# Tuning a minibinder against Tenascin-N

Target, a fibronectin type-III domain of human Tenascin-N: SPTNVVTDRVTEDTATVSWDPVQAVIDKYVVRYTSADGDTKEMAVHKDESSTVLTGLKPGEAYKVYVWAERGNQGSKKADTNALTEID

Starting 72-residue minibinder: SFRELFERYVEIEKEYDPKNREEFLEKFLELAREFKREGPEAYKKFIRLLGIFFDDLGGDDSIVREIERRLQ

Here is the predicted structure of the unmutated complex.
């Protein structure tokens, strides 16, 4: 699974999510983010990337963020972090 | 402030150990009281975050329900 998932450069509507890449052969990473008001979104990230930018976030809102790797129909354990967007 | 409480929640979440369930129940309960003092929307967000966390751990939301029962 990915390790050291962190958020950085958090603004009112974006957050950068980064992680340490897995050493195994994978097809892609998946990032899932869920707001405290219940809105869930997922995005796929290329296997050669170890970061992405979440956009369209609500200001002043807490998010739970999961990152995992996929290979075929198999997914790794999820790594997680939290972010709180700025109020603007 | 909500941000200060959120940061405390994140630290407790990182330390969570299911072997010490009762210890963490008390920690989350204390934090829930503080979120409730911030306001009903802050409390609702905390409960939602906690529910998401325990759902990922296998869906045992008994701690969340106990907190809600105690704080009504």
């Amino acid at each position: 699974s990915p390790t050291n998932v962190v958020t950085d450069r958090v603004t009112e509507d974006t957050a950068t999510v980064s992680w340490d890449p897995v050493q195994a052969v994978i097809d892609k990473y998946v990032v899932r983010y869920t707001s405290a008001d219940g809105d869930t979104k997922e995005m796929a990230v290329h296997k050669d990337e170890s970061s992405t930018v979440l956009t369209g976030l609500k200001p002043g809102e807490a998010y739970k963020v999961y990152v995992w790797a996929e290979r075929g129909n198999q997914g790794s354990k999820k790594a997680d972090t939290n972010a709180l967007t700025e109020i603007d | 402030s909500f941000r200060e409480l959120f940061e405390r929640y994140v630290e407790i979440e990182k330390e969570y150990d299911p072997k010490n369930r009762e210890e963490f129940l008390e920690k989350f309960l204390e934090l829930a009281r503080e979120f409730k003092r911030e306001g009903p929307e802050a409390y609702k967000k905390f409960i939602r975050l906690l529910g998401i966390f325990f759902d990922d751990l296998g869906g045992d939301d008994s701690i969340v329900r106990e907190i809600e029962r105690r704080l009504q």

The site spanned several target strands and adjoining loops. Binder helix 1 lay along target N82 and L84, while helix 3 covered target T34, A36, A62, K64 and Y66. All structures and binding effects here were computed, so treat them as plausible guesses rather than measurements.

## Helix 3 across the strands

The first mutant combined L to M at position 49 with G to E at position 58. Benchmarked against the start, it ranked higher for predicted binding and became the current lead. Methionine kept leucine's contacts with target A36 and A62 and added Y63 and K64, perhaps because an unbranched chain reaches farther. Position 58 had no lasting contact either way.

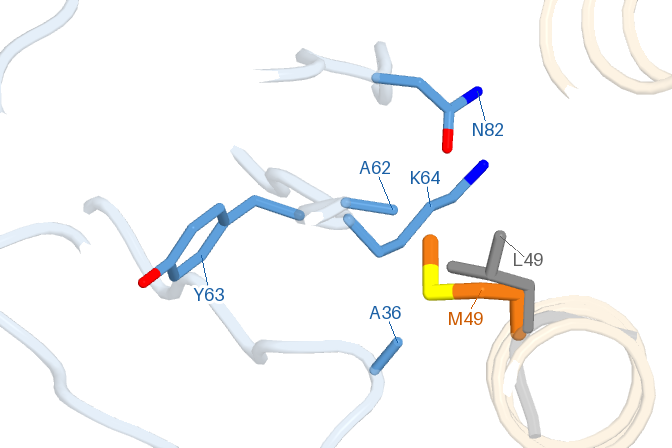
L to M at position 49 near target A36, A62, Y63 and K64, with the old side chain gray, the new one orange and target residues blue. The close-ups each come from a single predicted structure, whose polar contacts are dashed; a bond that most other predictions lack is treated as absent in the text.

With E to R at position 41 and I to L at position 52, modelled binding came out stronger than for the current lead, and both were kept. Position 41, previously clear of the target, now grazed its D37. Leucine retained contact with target T34 and K64 and added a backbone hydrogen bond to Y66. Binder R48 also settled against the target's A36 to G38 loop, so the gain may reflect better seating of the helix.

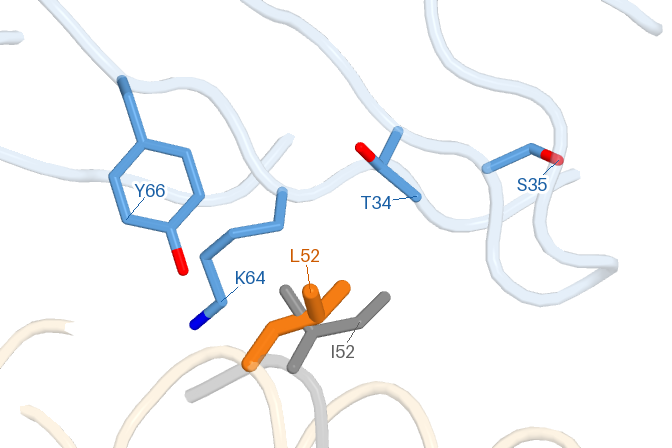
I to L at position 52, with target T34, K64 and Y66.

Changing F to Y at position 53 and D to E at position 56 was predicted to improve binding, and both carried forward. Tyrosine rested against target D80, which phenylalanine had only skimmed. Glutamate stayed on target Y66 and traded aspartate's like-charge approach to D80 for a salt bridge with K78, plausibly thanks to its extra methylene.

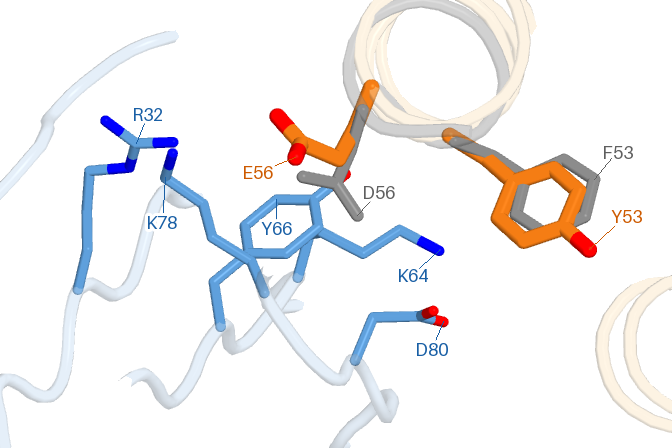
F to Y at position 53 and D to E at position 56, with target Y66, K78 and D80.

The mutant with R to E at position 3 and E to H at position 56 was expected to bind less tightly than the current lead, and was dropped. Position 3 lost its hydrogen bond to the target's T85 backbone. Histidine met target D80 and bonded to the K78 backbone, but gave up the salt bridge. Either loss could have mattered.

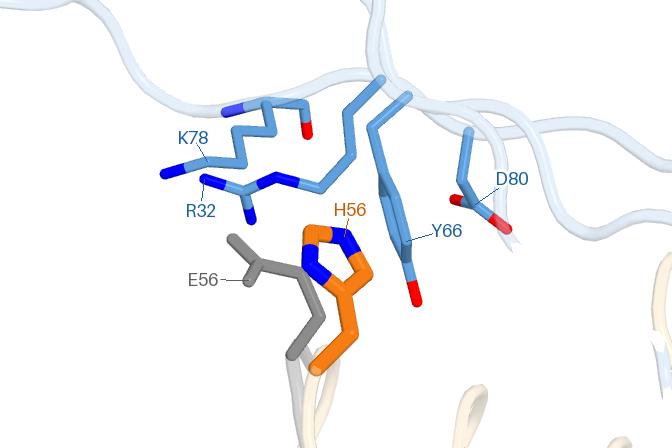
E to H at position 56, with target Y66, K78 and D80.

## The middle of helix 3 and the target's A36 loop

Against the current lead, M to F at position 49 plus G to K at position 51 ranked far lower for predicted binding, and neither was kept. Phenylalanine touched the same target residues as methionine, and position 51 stayed off the interface. The contacts did not explain the drop, though a rigid ring may fit poorly here.

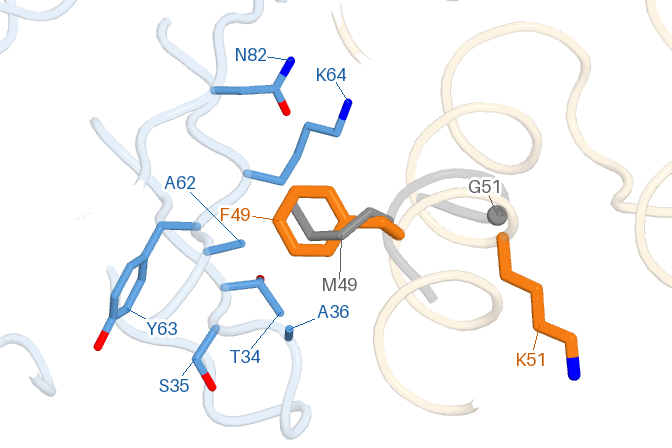
M to F at position 49 and G to K at position 51, with target A36, A62, Y63 and K64.

With V to L at position 10 and R to F at position 48, computed binding came out about equal, so the current lead stayed. Leucine, like valine, sat against target N82. Phenylalanine lost arginine's hydrogen bond to the target's A36 backbone but lay against T34, A36 and G38. Nonpolar contact may have offset that loss and the hydrogen bonds lost by binder E13 and L52.

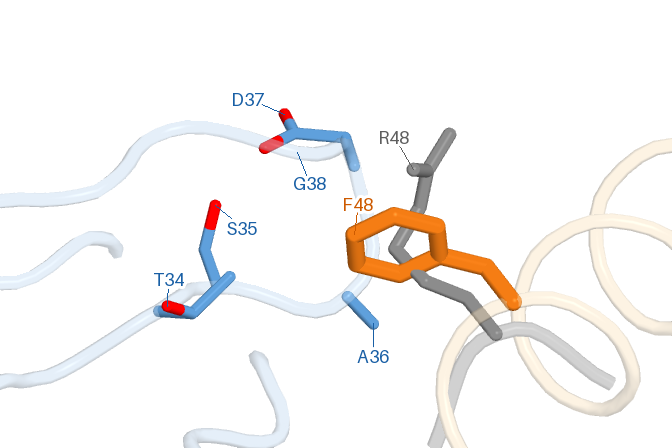
R to F at position 48, with target T34, A36 and G38.

Replacements of M to S at position 49 and E to M at position 56 were predicted to compromise binding severely, and were discarded. Small, polar serine only brushed target A36 and K64, probably leaving that patch poorly covered. Position 56 still reached target Y66 but had no salt bridge.

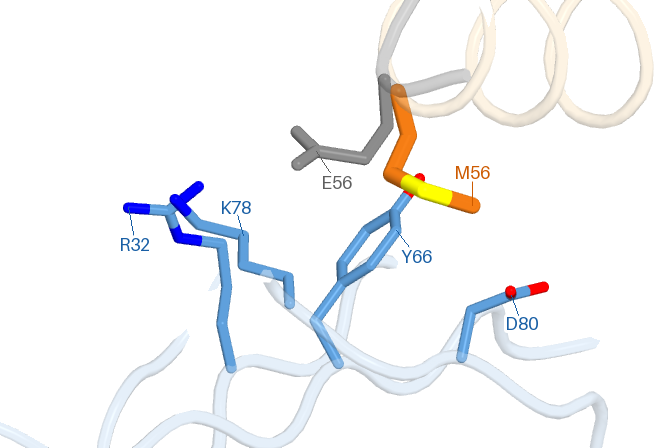
E to M at position 56, with target Y66, K78 and D80.

## Helix 3 beside target Y66 and K78

A mutant carrying L to Q at position 52 and E to D at position 56 was expected to bind far less tightly than the current lead, which stood. Glutamine made only glancing contacts where leucine had nestled against target T34 and K64, suggesting a preference for nonpolar bulk. The shorter aspartate hydrogen-bonded to target Y66 but no longer reached K78.

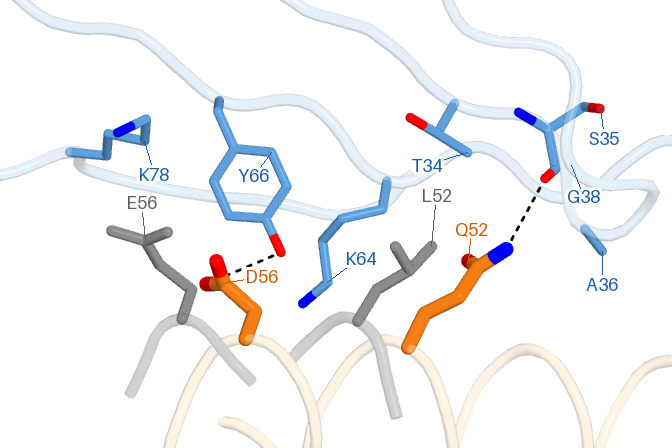
L to Q at position 52 and E to D at position 56, with target T34, K64, Y66 and K78.

Compared with the current lead, M to A at position 49 with E to L at position 56 ranked far lower for modelled binding and was set aside. Alanine retained just a faint touch on target K64, echoing serine. Leucine lay against target Y66, K78 and D80 but could offer them no polar bond.

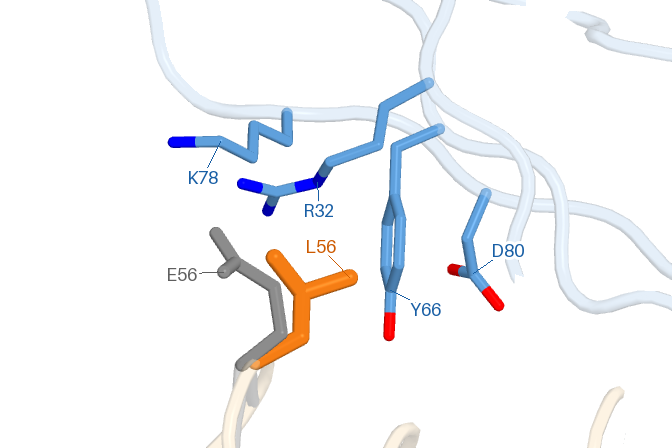
E to L at position 56, with target Y66, K78 and D80.

With G to R at position 51 and E to N at position 56, predicted binding came out stronger, giving a new current lead. Asparagine stayed against target Y66 and exchanged the K78 salt bridge for a hydrogen bond to that residue's backbone, so the charge pair was apparently dispensable. Position 51 still made no stable contact, although replacing glycine can steady a helix. Neither replacement was tested alone.

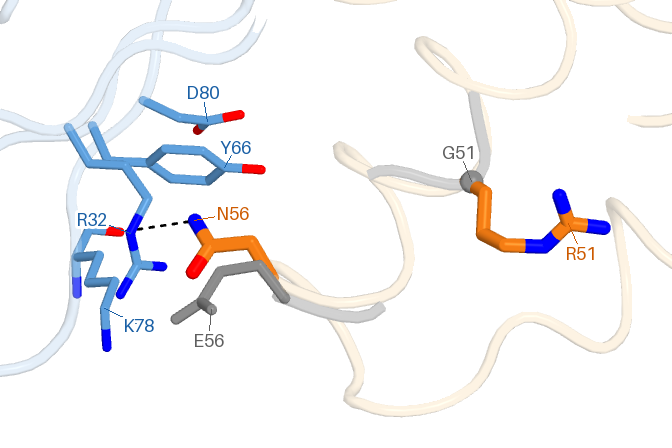
G to R at position 51 and E to N at position 56, with target Y66, K78 and D80.

Changing V to A at position 10 and N to A at position 56 was predicted to weaken binding, and neither was adopted. Position 10 now scarcely reached target N82, while position 56 kept target Y66 but lost the K78 backbone bond. Both alanines probably left useful contacts unmade.

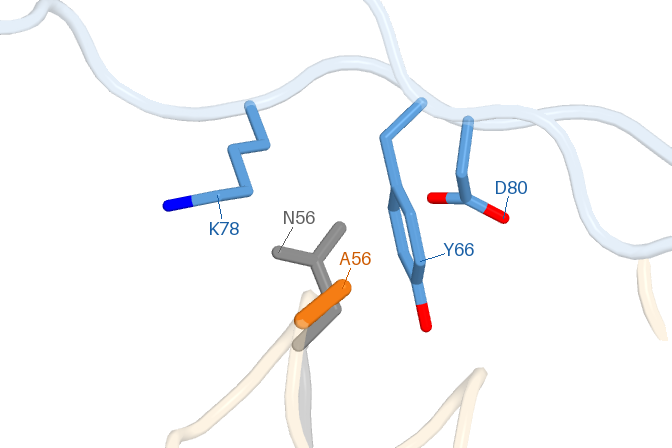
N to A at position 56, with target Y66, K78 and D80.

## Helix 1 alongside helix 3

The mutant with E to W at position 7 and R to T at position 48 was expected to bind about as tightly as the current lead, which was retained. Tryptophan reached target L84 from a previously idle position. Threonine kept target A36 but lost its backbone hydrogen bond and the D37 and G38 contacts. The effects may have cancelled, or both been small.

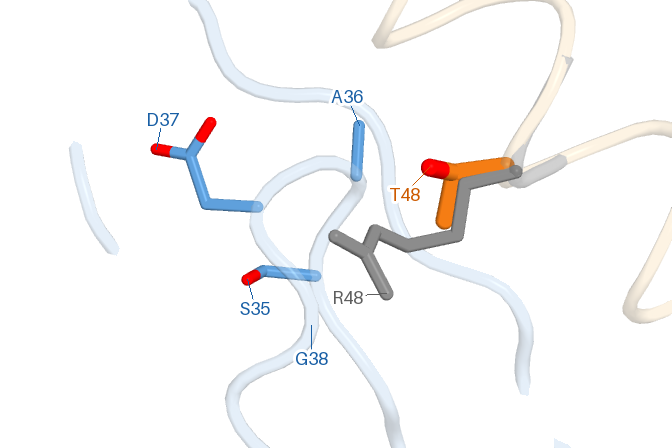
R to T at position 48, with target A36, D37 and G38.

Benchmarked against the current lead, M to L at position 49 with N to D at position 56 ranked far lower for predicted binding and was dropped. These reversions restored two likely weaknesses of the start: leucine missed target Y63 and K64, and aspartate put negative charge near target D80. The bond to the target's K78 backbone also disappeared.

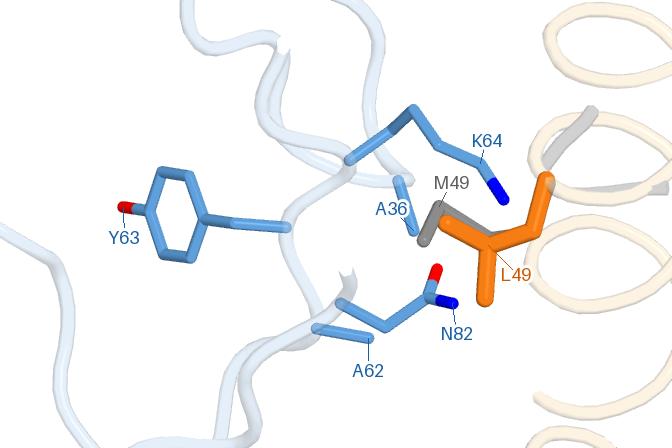
M to L at position 49, with target A36, A62, Y63 and K64.

With E to Y at position 13 and M to L at position 49, computed binding came out far weaker, and the current lead held. Tyrosine hydrogen-bonded to target D80 and N82 but forfeited glutamate's salt bridge to K64. Leucine again lost target Y63 and K64. Every departure from binder M49 thus fared badly, although each came with a second replacement.

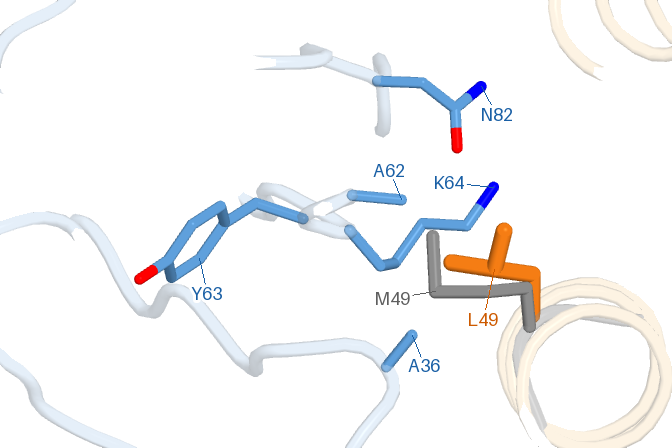
M to L at position 49, beside target A62, Y63, K64 and N82.

Replacements of R to K at position 3 and E to K at position 7 were predicted to leave binding essentially untouched, and were not kept. Position 3 held on to target L84 without the T85 backbone bond, suggesting that bond mattered little. Position 7 remained out of steady contact.

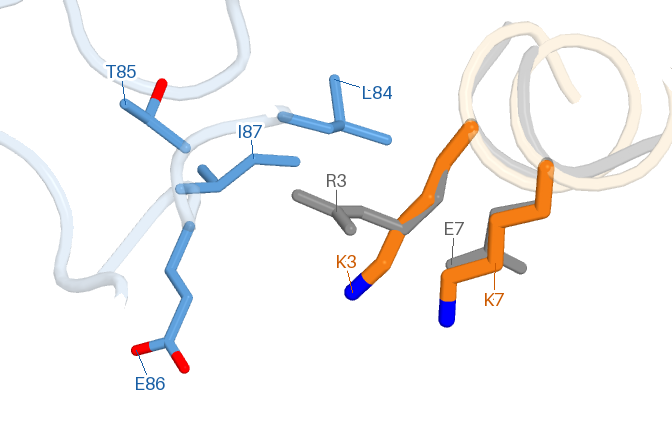
R to K at position 3 and E to K at position 7, with target L84 and T85.

The mutant with E to L at position 7 and Y to V at position 53 was expected to bind far less tightly than the current lead, and was rejected. Leucine gained target L84, and valine met target K64, where tyrosine had only grazed K64 and D80. However, binder L52 lost target K64 and binder N56 lost its hydrogen bond, so the ring may have supported its neighbours.

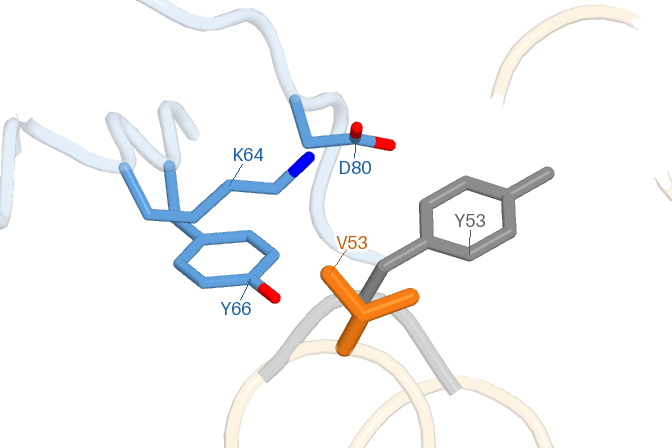
Y to V at position 53, with target K64, Y66 and D80.

## The whole interface

The best design combined R41, M49, R51, L52, Y53, N56 and E58. It ranked far above the start for predicted binding, with a confidently modelled interface.

Its sequence: SFRELFERYVEIEKEYDPKNREEFLEKFLELAREFKREGPRAYKKFIRMLRLYFDNLEGDDSIVREIERRLQ

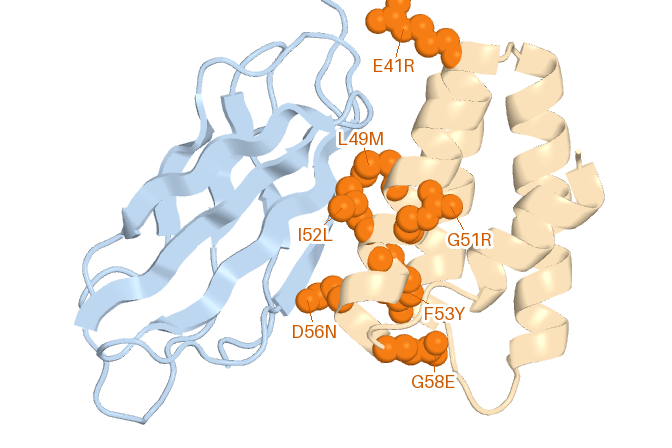
The final complex, with the target pale blue, the binder pale orange and side chains that differ from the start as orange spheres.

On binder helix 3, the predictions favored flexible methionine at position 49 over target A36 and A62 to K64, leucine at 52 against target T34 and K64, and an aromatic ring at 53. Position 56 did best as a polar residue reaching target Y66 and K78, particularly asparagine paired with arginine at 51. Binder K45, never varied, formed a salt bridge with target E61.

On helix 1, they favored keeping binder E13 opposite target K64 and valine or leucine at position 10 against target N82. Binder F6, also unvaried, covered target A62, N82 and L84. Positions 3, 7 and 48 looked more tolerant.

Allowing for the paired replacements, the predictions argued against small, branched or aromatic residues at position 49, glutamine at 52, valine at 53, and aspartate at 56 beside the target's acidic D80.